# Editing a minibinder against a Planctomycetota BFN domain-containing protein

The target is a BFN domain-containing protein from Planctomycetota, and the sequence used may cover only one domain of it.

Target sequence: MMIEMVLSRIVTSDKRETQLIWLKEREGERSFAILIGPCEARAIEYHIKKFPTPRPLTHDLLASVITELNCQLERIEITELKNGIYFARLIIRQDGEVVEVDSRPSDAIALALRHNSPIFCAEKVIEEAAQFP

The binder is an 81-residue minibinder.

Starting sequence: QKKKKLSKSEKKDLLLMTEFIEEILEEELEESGGSSEEELEEVLKDIYYDNYIASFDEDGTVTEAISYEELLQLIKDYRNQ

Backbone model:
Amino acid sequence: MMIEMVLSRIVTSDKRETQLIWLKEREGERSFAILIGPCEARAIEYHIKKFPTPRPLTHDLLASVITELNCQLERIEITELKNGIYFARLIIRQDGEVVEVDSRPSDAIALALRHNSPIFCAEKVIEEAAQFP
Amino acid sequence: QKKKKLSKSEKKDLLLMTEFIEEILEEELEESGGSSEEELEEVLKDIYYDNYIASFDEDGTVTEAISYEELLQLIKDYRNQ
């Protein structure tokens, strides 16, 4: 079962290689954190802050490629948690067909924010993530 | 009304954030050799203003960010466990 999620918190640091984001159920109380890299964290932070850049960031470019190819990012899905690693996919509509693209959650979220696409998570992932103190 | 009883999940989220910031703080204090509360607060203040910390409601609207004073209290409580 897929549960709609929202980005609920971000913590970034120039001093660390890994950063933190949290996803929370849109209509519930469950949440969990994901460790992400600095590039994806910057992409998320800059989008949220509406920080202007003179040239597109990588995730701006990816979002534009989807649009310019006349595709629609319908949603992203976080599908698995294996050995501490979260797996996601992009659900892209092209000419009435659905194309699924493997992705890190960090990249998928950065794109979803740019496209205002909903974020979904498999309930099993939420349950597995809750087992970490 | 802004303040609600924290759920189990919200408490866990705050703890993870506190642990993340504490790790940075410990590394900075070890490099400086400082151990006084004054040095801790000075370093934590630098970390707070150098990092991006934001929270959001279910609609994606930025909610009140954690204040420096709240972060300091979380760190102090964490260190006293």

The site centers on the target strand running from V6 to T12. Nearby are target L20 and W22, a loop bearing K15 and R16, and a helix bearing E45, I48 and K49. The starting binder pairs its first strand with the target strand and lays its first helix alongside.

All structures and binding effects here are computed and would need confirming by experiment. Each step edits the best design so far and is compared with it.

## Step 1: F20→Q and F56→L

The F20→Q, F56→L variant is thought to be far less able to bind the target. Binder F20, in the first helix, had rested against target V11, R16, T18, Q19 and L20, while F56, in the strand, covered target L7 through I10 and I48. The variant cannot be placed reliably, so its contacts are unknown. Losing two aromatic rings may leave too little nonpolar surface buried. The starting design stays.

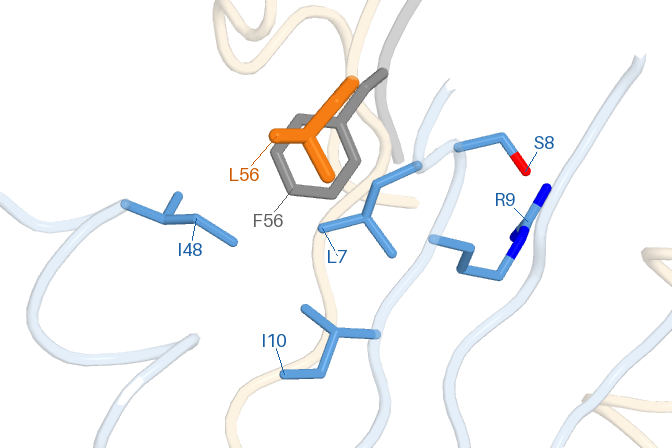
Binder F56→L beside target L7, S8, R9, I10 and I48, with the old side chain gray, the new one orange and target residues blue. These views use one predicted model apiece and draw its polar contacts as dashes; some don't hold up in repeat predictions, and the text doesn't count them.

## Step 2: K12→N and D50→Q

With K12→N and D50→Q, predicted binding holds about steady. Binder K12, in the first helix, had hydrogen-bonded to the backbone of target A129 and F132 and touched P133; the shorter asparagine makes no lasting contact. Q50, in the second helix, only grazes target D14 and K15, and binder F20 loses target T18. The lysine's contacts appear dispensable. Neither edit is kept.

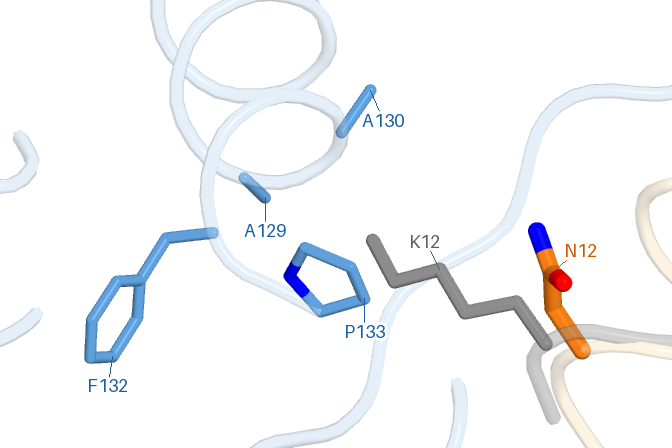
Binder K12→N near target A129, F132 and P133.

## Step 3: D13→P and D59→R

The edits are D13→P and D59→R, and the modelled outcome is a steep decline. Binder D13, in the first helix, had hydrogen-bonded to target W22 and S31, and D59, in a loop, had a salt bridge with target R26. No dependable bound structure emerges. Proline cannot make those side-chain bonds, and arginine sets like charges together, so either could be responsible. Both are discarded.

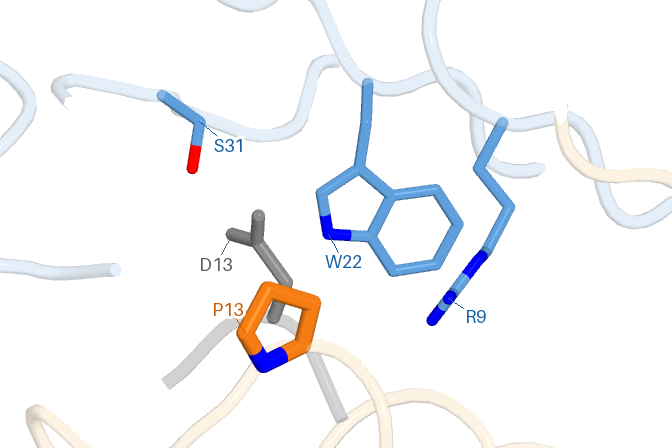
Binder D13→P near target R9, W22 and S31.

## Step 4: A54→I and F56→L

The A54→I, F56→L variant is predicted to bind far more tightly. Both strand positions keep their backbone bonds, 54 with target I10 and 56 with target S8. I54 adds side-chain packing against target I10 and K49, while L56 holds target L7, S8 and I48 but releases R9 and I10. Among other shifts, binder E31 gains a salt bridge with target K15.

Isoleucine favors strands and plausibly fills space that alanine left empty. F56→L is evidently tolerable here, which casts suspicion on F20→Q in step 1. This becomes the best design so far.

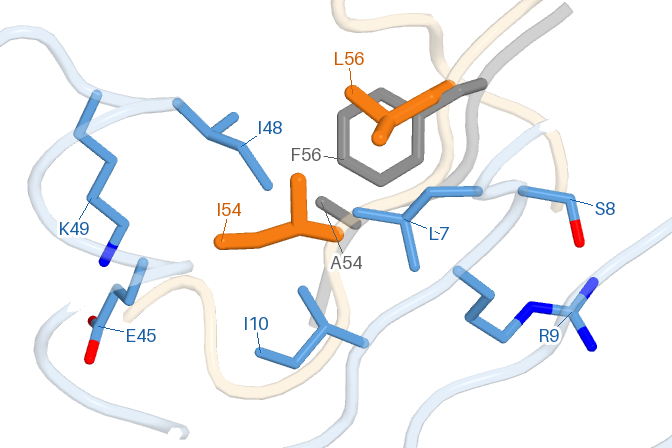
Binder A54→I and F56→L against target L7, S8, I10, I48 and K49.

## Step 5: L16→Y and F20→R

As a result of L16→Y and F20→R, much of the computed affinity is lost. In the binder's helix, L16 had lain against target W22, and F20 against target V11, R16, Q19 and L20. The variant has no trustworthy placement. Arginine would bring positive charge to a largely nonpolar patch beside target R16, and tyrosine may be too bulky. Neither is kept.

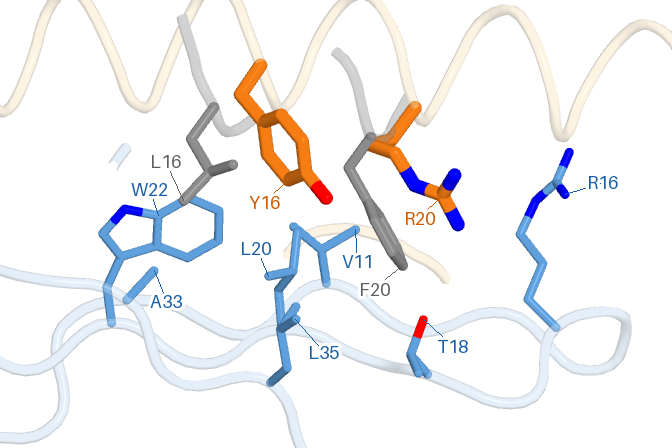
Binder L16→Y and F20→R near target V11, R16, L20 and W22.

## Step 6: I53→A and A65→I

The I53→A, A65→I variant is expected to be much less able to bind. Binder I53 had packed from the strand onto target R9 and V11, whereas alanine scarcely reaches I10 and V11. I65, in a loop, only brushes target S8 and R9. Binder E28 and Y52 also lose target K15 and S13, respectively. Trimming residue 53 probably leaves a gap. The edits are dropped.

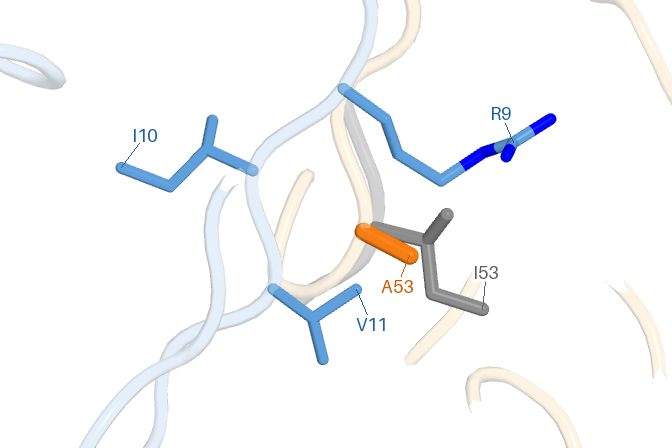
Binder I53→A beside target R9, I10 and V11.

## Step 7: S9→M and L16→F

With S9→M and L16→F, both in the binder's helix, binding falls sharply in the model. M9 loses serine's hydrogen bonds to target S31 and finds no replacement. F16 trades leucine's contact with target W22 for L20, A33 and P133. The ring touches more residues but may fit poorly beside W22, though the two edits cannot be separated. Both are rejected.

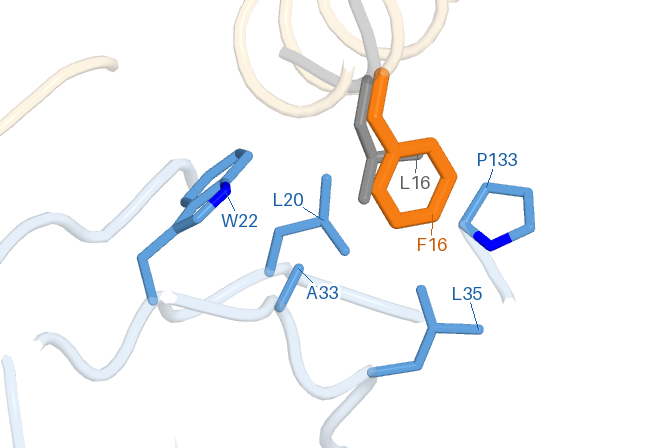
Binder L16→F among target L20, W22, A33 and P133.

## Step 8: I53→L and E58→Q

The edits are I53→L and E58→Q, and the predicted result is a decline. Binder L53 still touches target R9 but loses V11. Q58, in the loop after the strand, keeps its backbone bond to target R26 and adds a bond to that residue's backbone, but carries no negative charge. Isoleucine's branch near the backbone may be what suits V11. Neither edit is retained.

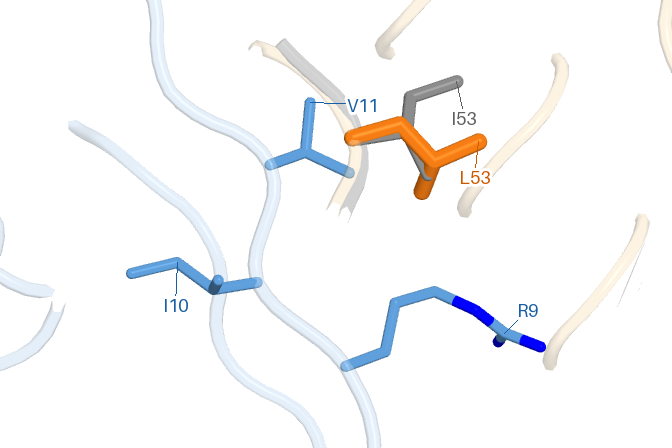
Binder I53→L beside target R9, I10 and V11.

## Step 9: F20→W and L56→M

The F20→W, L56→M variant is modelled as binding less tightly. Binder W20 keeps target V11, R16 and L20, gives up Q19 and adds T12 and S13. M56 retains all of leucine's contacts and adds target R9. The contacts do not explain the decline, although a larger ring or a more flexible chain could carry a cost. The best design so far stands.

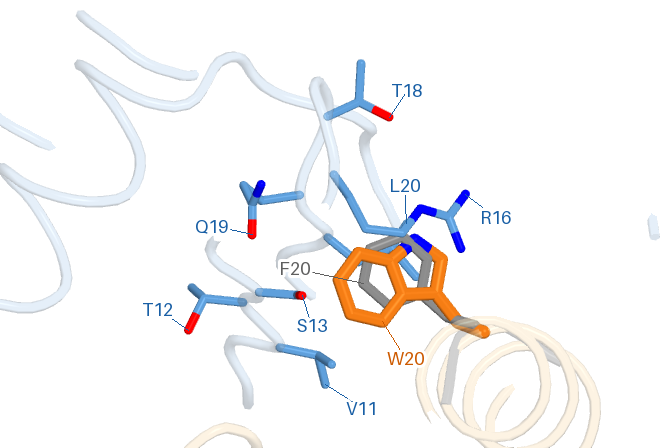
Binder F20→W against target V11, T12, S13, R16 and L20.

## Step 10: E23→R and E58→D

As a result of E23→R and E58→D, predicted affinity is reduced. Binder E23, in the helix, had a salt bridge with target R16, which the like-charged R23 hardly meets. D58 exchanges the backbone bond to target R26 for a salt bridge with target K24. The new ion pair seemingly fails to offset these losses. Both edits are set aside.

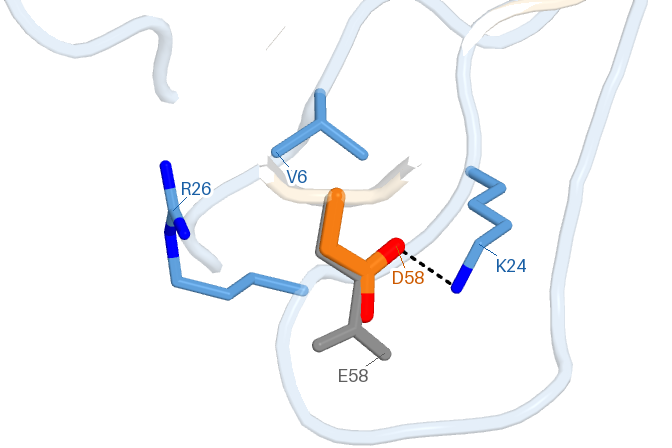
Binder E58→D near target V6, K24 and R26.

## Step 11: E23→R and L56→Q

The E23→R, L56→Q variant is thought to be less able to bind. Binder R23 lies against target R16 without a salt bridge. Q56 loses both the packing on target L7, S8 and I48 and the backbone bond to S8. Further along, the backbone pairing with target T12 shifts from binder Y52 to N51. A polar amide probably suits this nonpolar spot poorly, though the charge reversal may also contribute. Neither is kept.

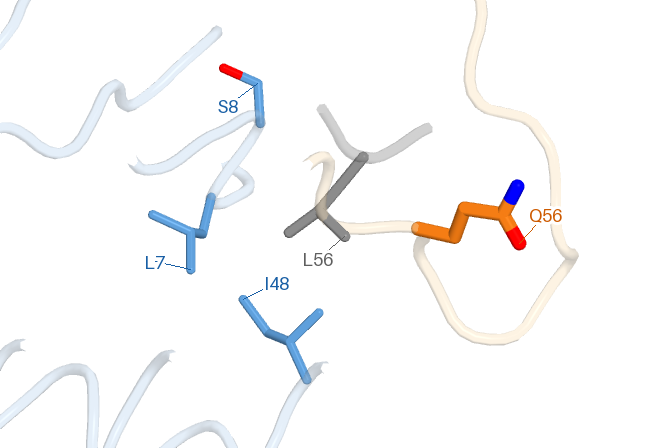
Binder L56→Q near target L7, S8 and I48.

## Step 12: E27→D and S55→E

With E27→D and S55→E, modelled binding stays about level. Binder D27, in the helix, preserves the salt bridge with target R16. In the strand, S55 had only skimmed target S8 and R9; E55 packs against R9 and forms a salt bridge with it. Binder I53 loses its own contact with R9, which may cancel the benefit. The edits are not carried forward.

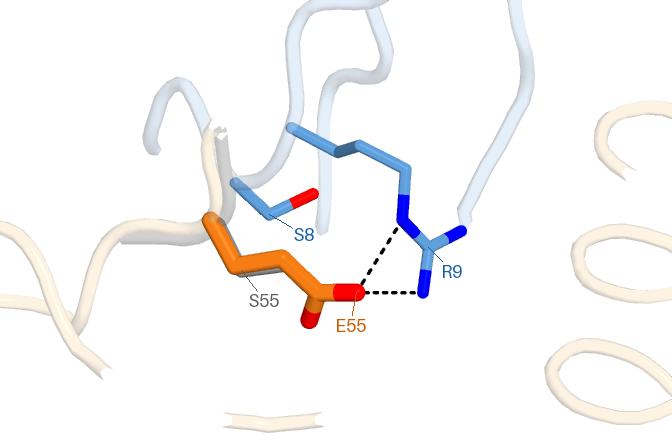
Binder S55→E beside target S8 and R9.

## Step 13: M17→L and I53→F

The edits are M17→L and I53→F, and the computed outcome is a large decline. Binder L17, in the helix, keeps target W22 but touches V11 in place of R9. F53 keeps target V11 and also loses R9. The two new side chains may crowd each other over V11. Alanine, leucine and phenylalanine at 53 have each accompanied a decline, suggesting a preference for isoleucine's shape. Both edits are dropped.

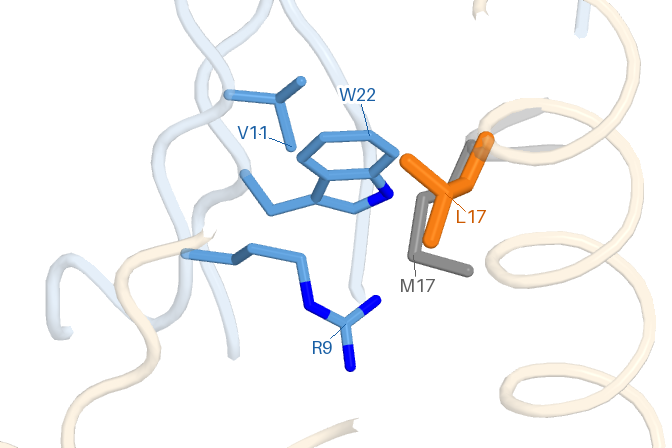
Binder M17→L near target R9, V11 and W22.

## Step 14: N51→T and Y52→I

The N51→T, Y52→I variant is predicted to bind much more tightly. Binder residue 51, just before the strand, remains peripheral, grazing target V11, T12 and S13 instead of K49. I52 keeps the backbone pairing with target T12 and packs against E45 instead of S13.

The binder's helix also shifts its contacts. M17 moves from target R9 to V11, and F20 gains target S13 and a backbone bond to R16, while I24 loses target S13 and E27 loses its salt bridge. Threonine and isoleucine both favor extended backbones and may steady the strand, but the contacts alone do not account for so large a gain. This is now the best design so far.

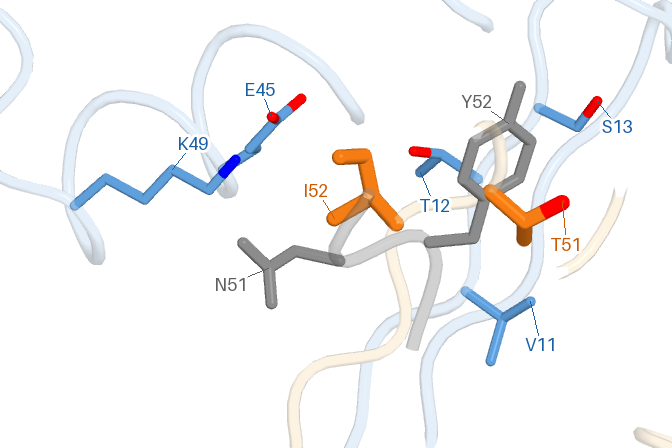
Binder N51→T and Y52→I near target V11, T12, S13, E45 and K49.

## Step 15: S9→T and D13→N

As a result of S9→T and D13→N, expected affinity is neither gained nor lost to any clear degree. Binder T9 touches target S31 without serine's hydrogen bonds, while N13 reproduces aspartate's bonds to target W22 and S31. Position 13 apparently can do without its charge here. The bonds from S9 also look expendable, which makes L16→F the likelier problem in step 7. Neither edit is kept.

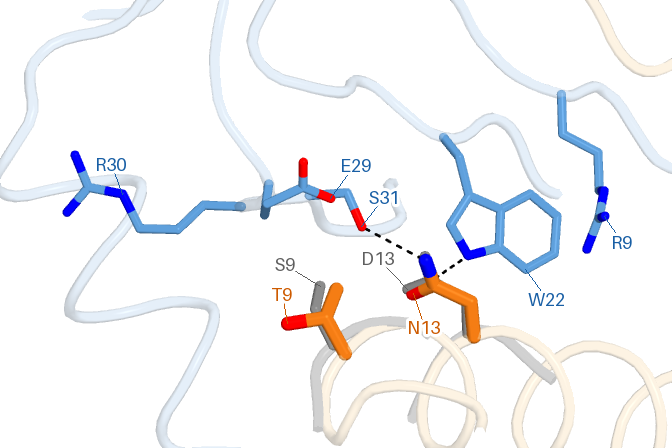
Binder S9→T and D13→N near target W22 and S31.

## Step 16: L16→P and S55→E

The L16→P, S55→E variant is thought to be better able to bind. Binder L16 had only light contact with target L20, W22 and A33, and P16 packs against all three. E55 replaces serine's hydrogen bond to target R9 with packing and a salt bridge. Binder D13 also forms a salt bridge with R9, and L14 leans against it. D13 stops packing on target W22 and now bonds to it through its own backbone.

Proline usually disrupts helices, but its compact ring may let this one sit closer. S55→E brought no gain in step 12, which hints at a role for proline, though the partner edit and background differed. Both edits enter the best design so far.

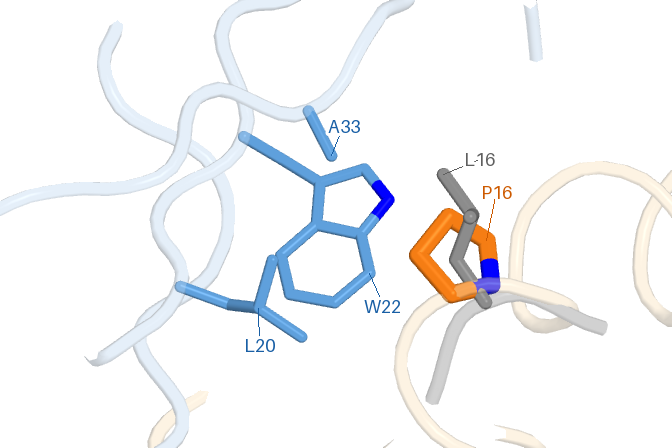
Binder L16→P against target L20, W22 and A33.

## Step 17: L56→N and E58→P

With L56→N and E58→P, predicted binding drops. Binder N56 keeps the backbone bond with target S8 but loses the packing on L7, S8 and I48. P58, which has no backbone amide hydrogen, loses the bond to target R26 and only skims V6 and R26. Either loss could explain the decline, and the edits are discarded.

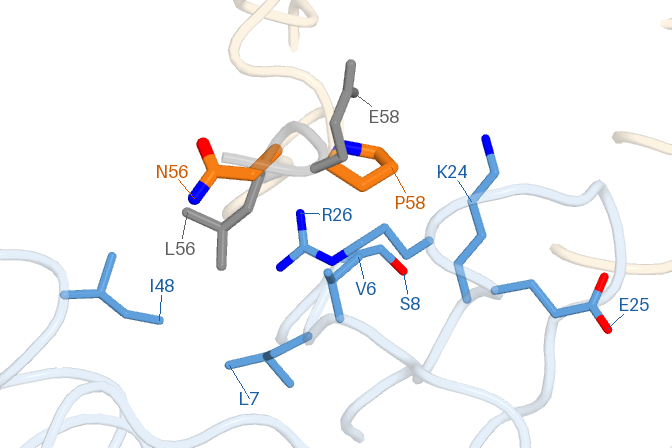
Binder L56→N and E58→P near target V6, L7, S8, R26 and I48.

## The final design

The best design overall comes from step 16 and carries L16→P, N51→T, Y52→I, A54→I, S55→E and F56→L. It is predicted to bind far better than the starting design, and its interface is modelled with confidence.

Final sequence: QKKKKLSKSEKKDLLPMTEFIEEILEEELEESGGSSEEELEEVLKDIYYDTIIIELDEDGTVTEAISYEELLQLIKDYRNQ

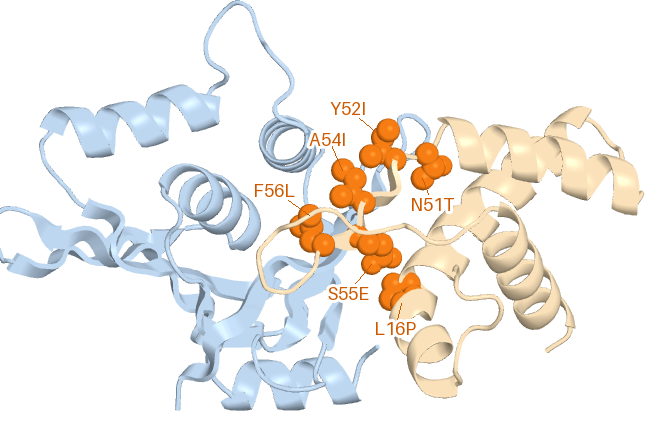
The whole final complex, with the target pale blue, the binder pale orange and side chains that differ from the start as orange spheres.

## What this target wants from a binder

Every step pairs two edits, so preferences at single positions are inferences. The predictions favor a binder strand whose residues 52, 54 and 56 pair through the backbone with target T12, I10 and S8. Aliphatic side chains suit it: I52 against target E45, I53 over V11, I54 against I10 and K49, and L56 against L7 and I48.

On the binder's helix, they favor compact P16 against target L20, W22 and A33, M17 over V11 and W22, F20 between V11, L20 and R16, and a small hydrogen-bonding residue at 13. Acidic side chains complement the target's basic rim, with D13 and E55 at target R9, E23 at R16 and E28 at K15. Binder E58 is best left in place beside target R26, whereas the hydrogen bonds from binder S9 and K12 appear optional.

The predictions argue against aromatic rings at binder position 16, proline at 13, replacing F20 or I53, polar amides at 56, and arginine facing the target's arginines. They also suggest that touching more target residues is no guarantee of a better fit.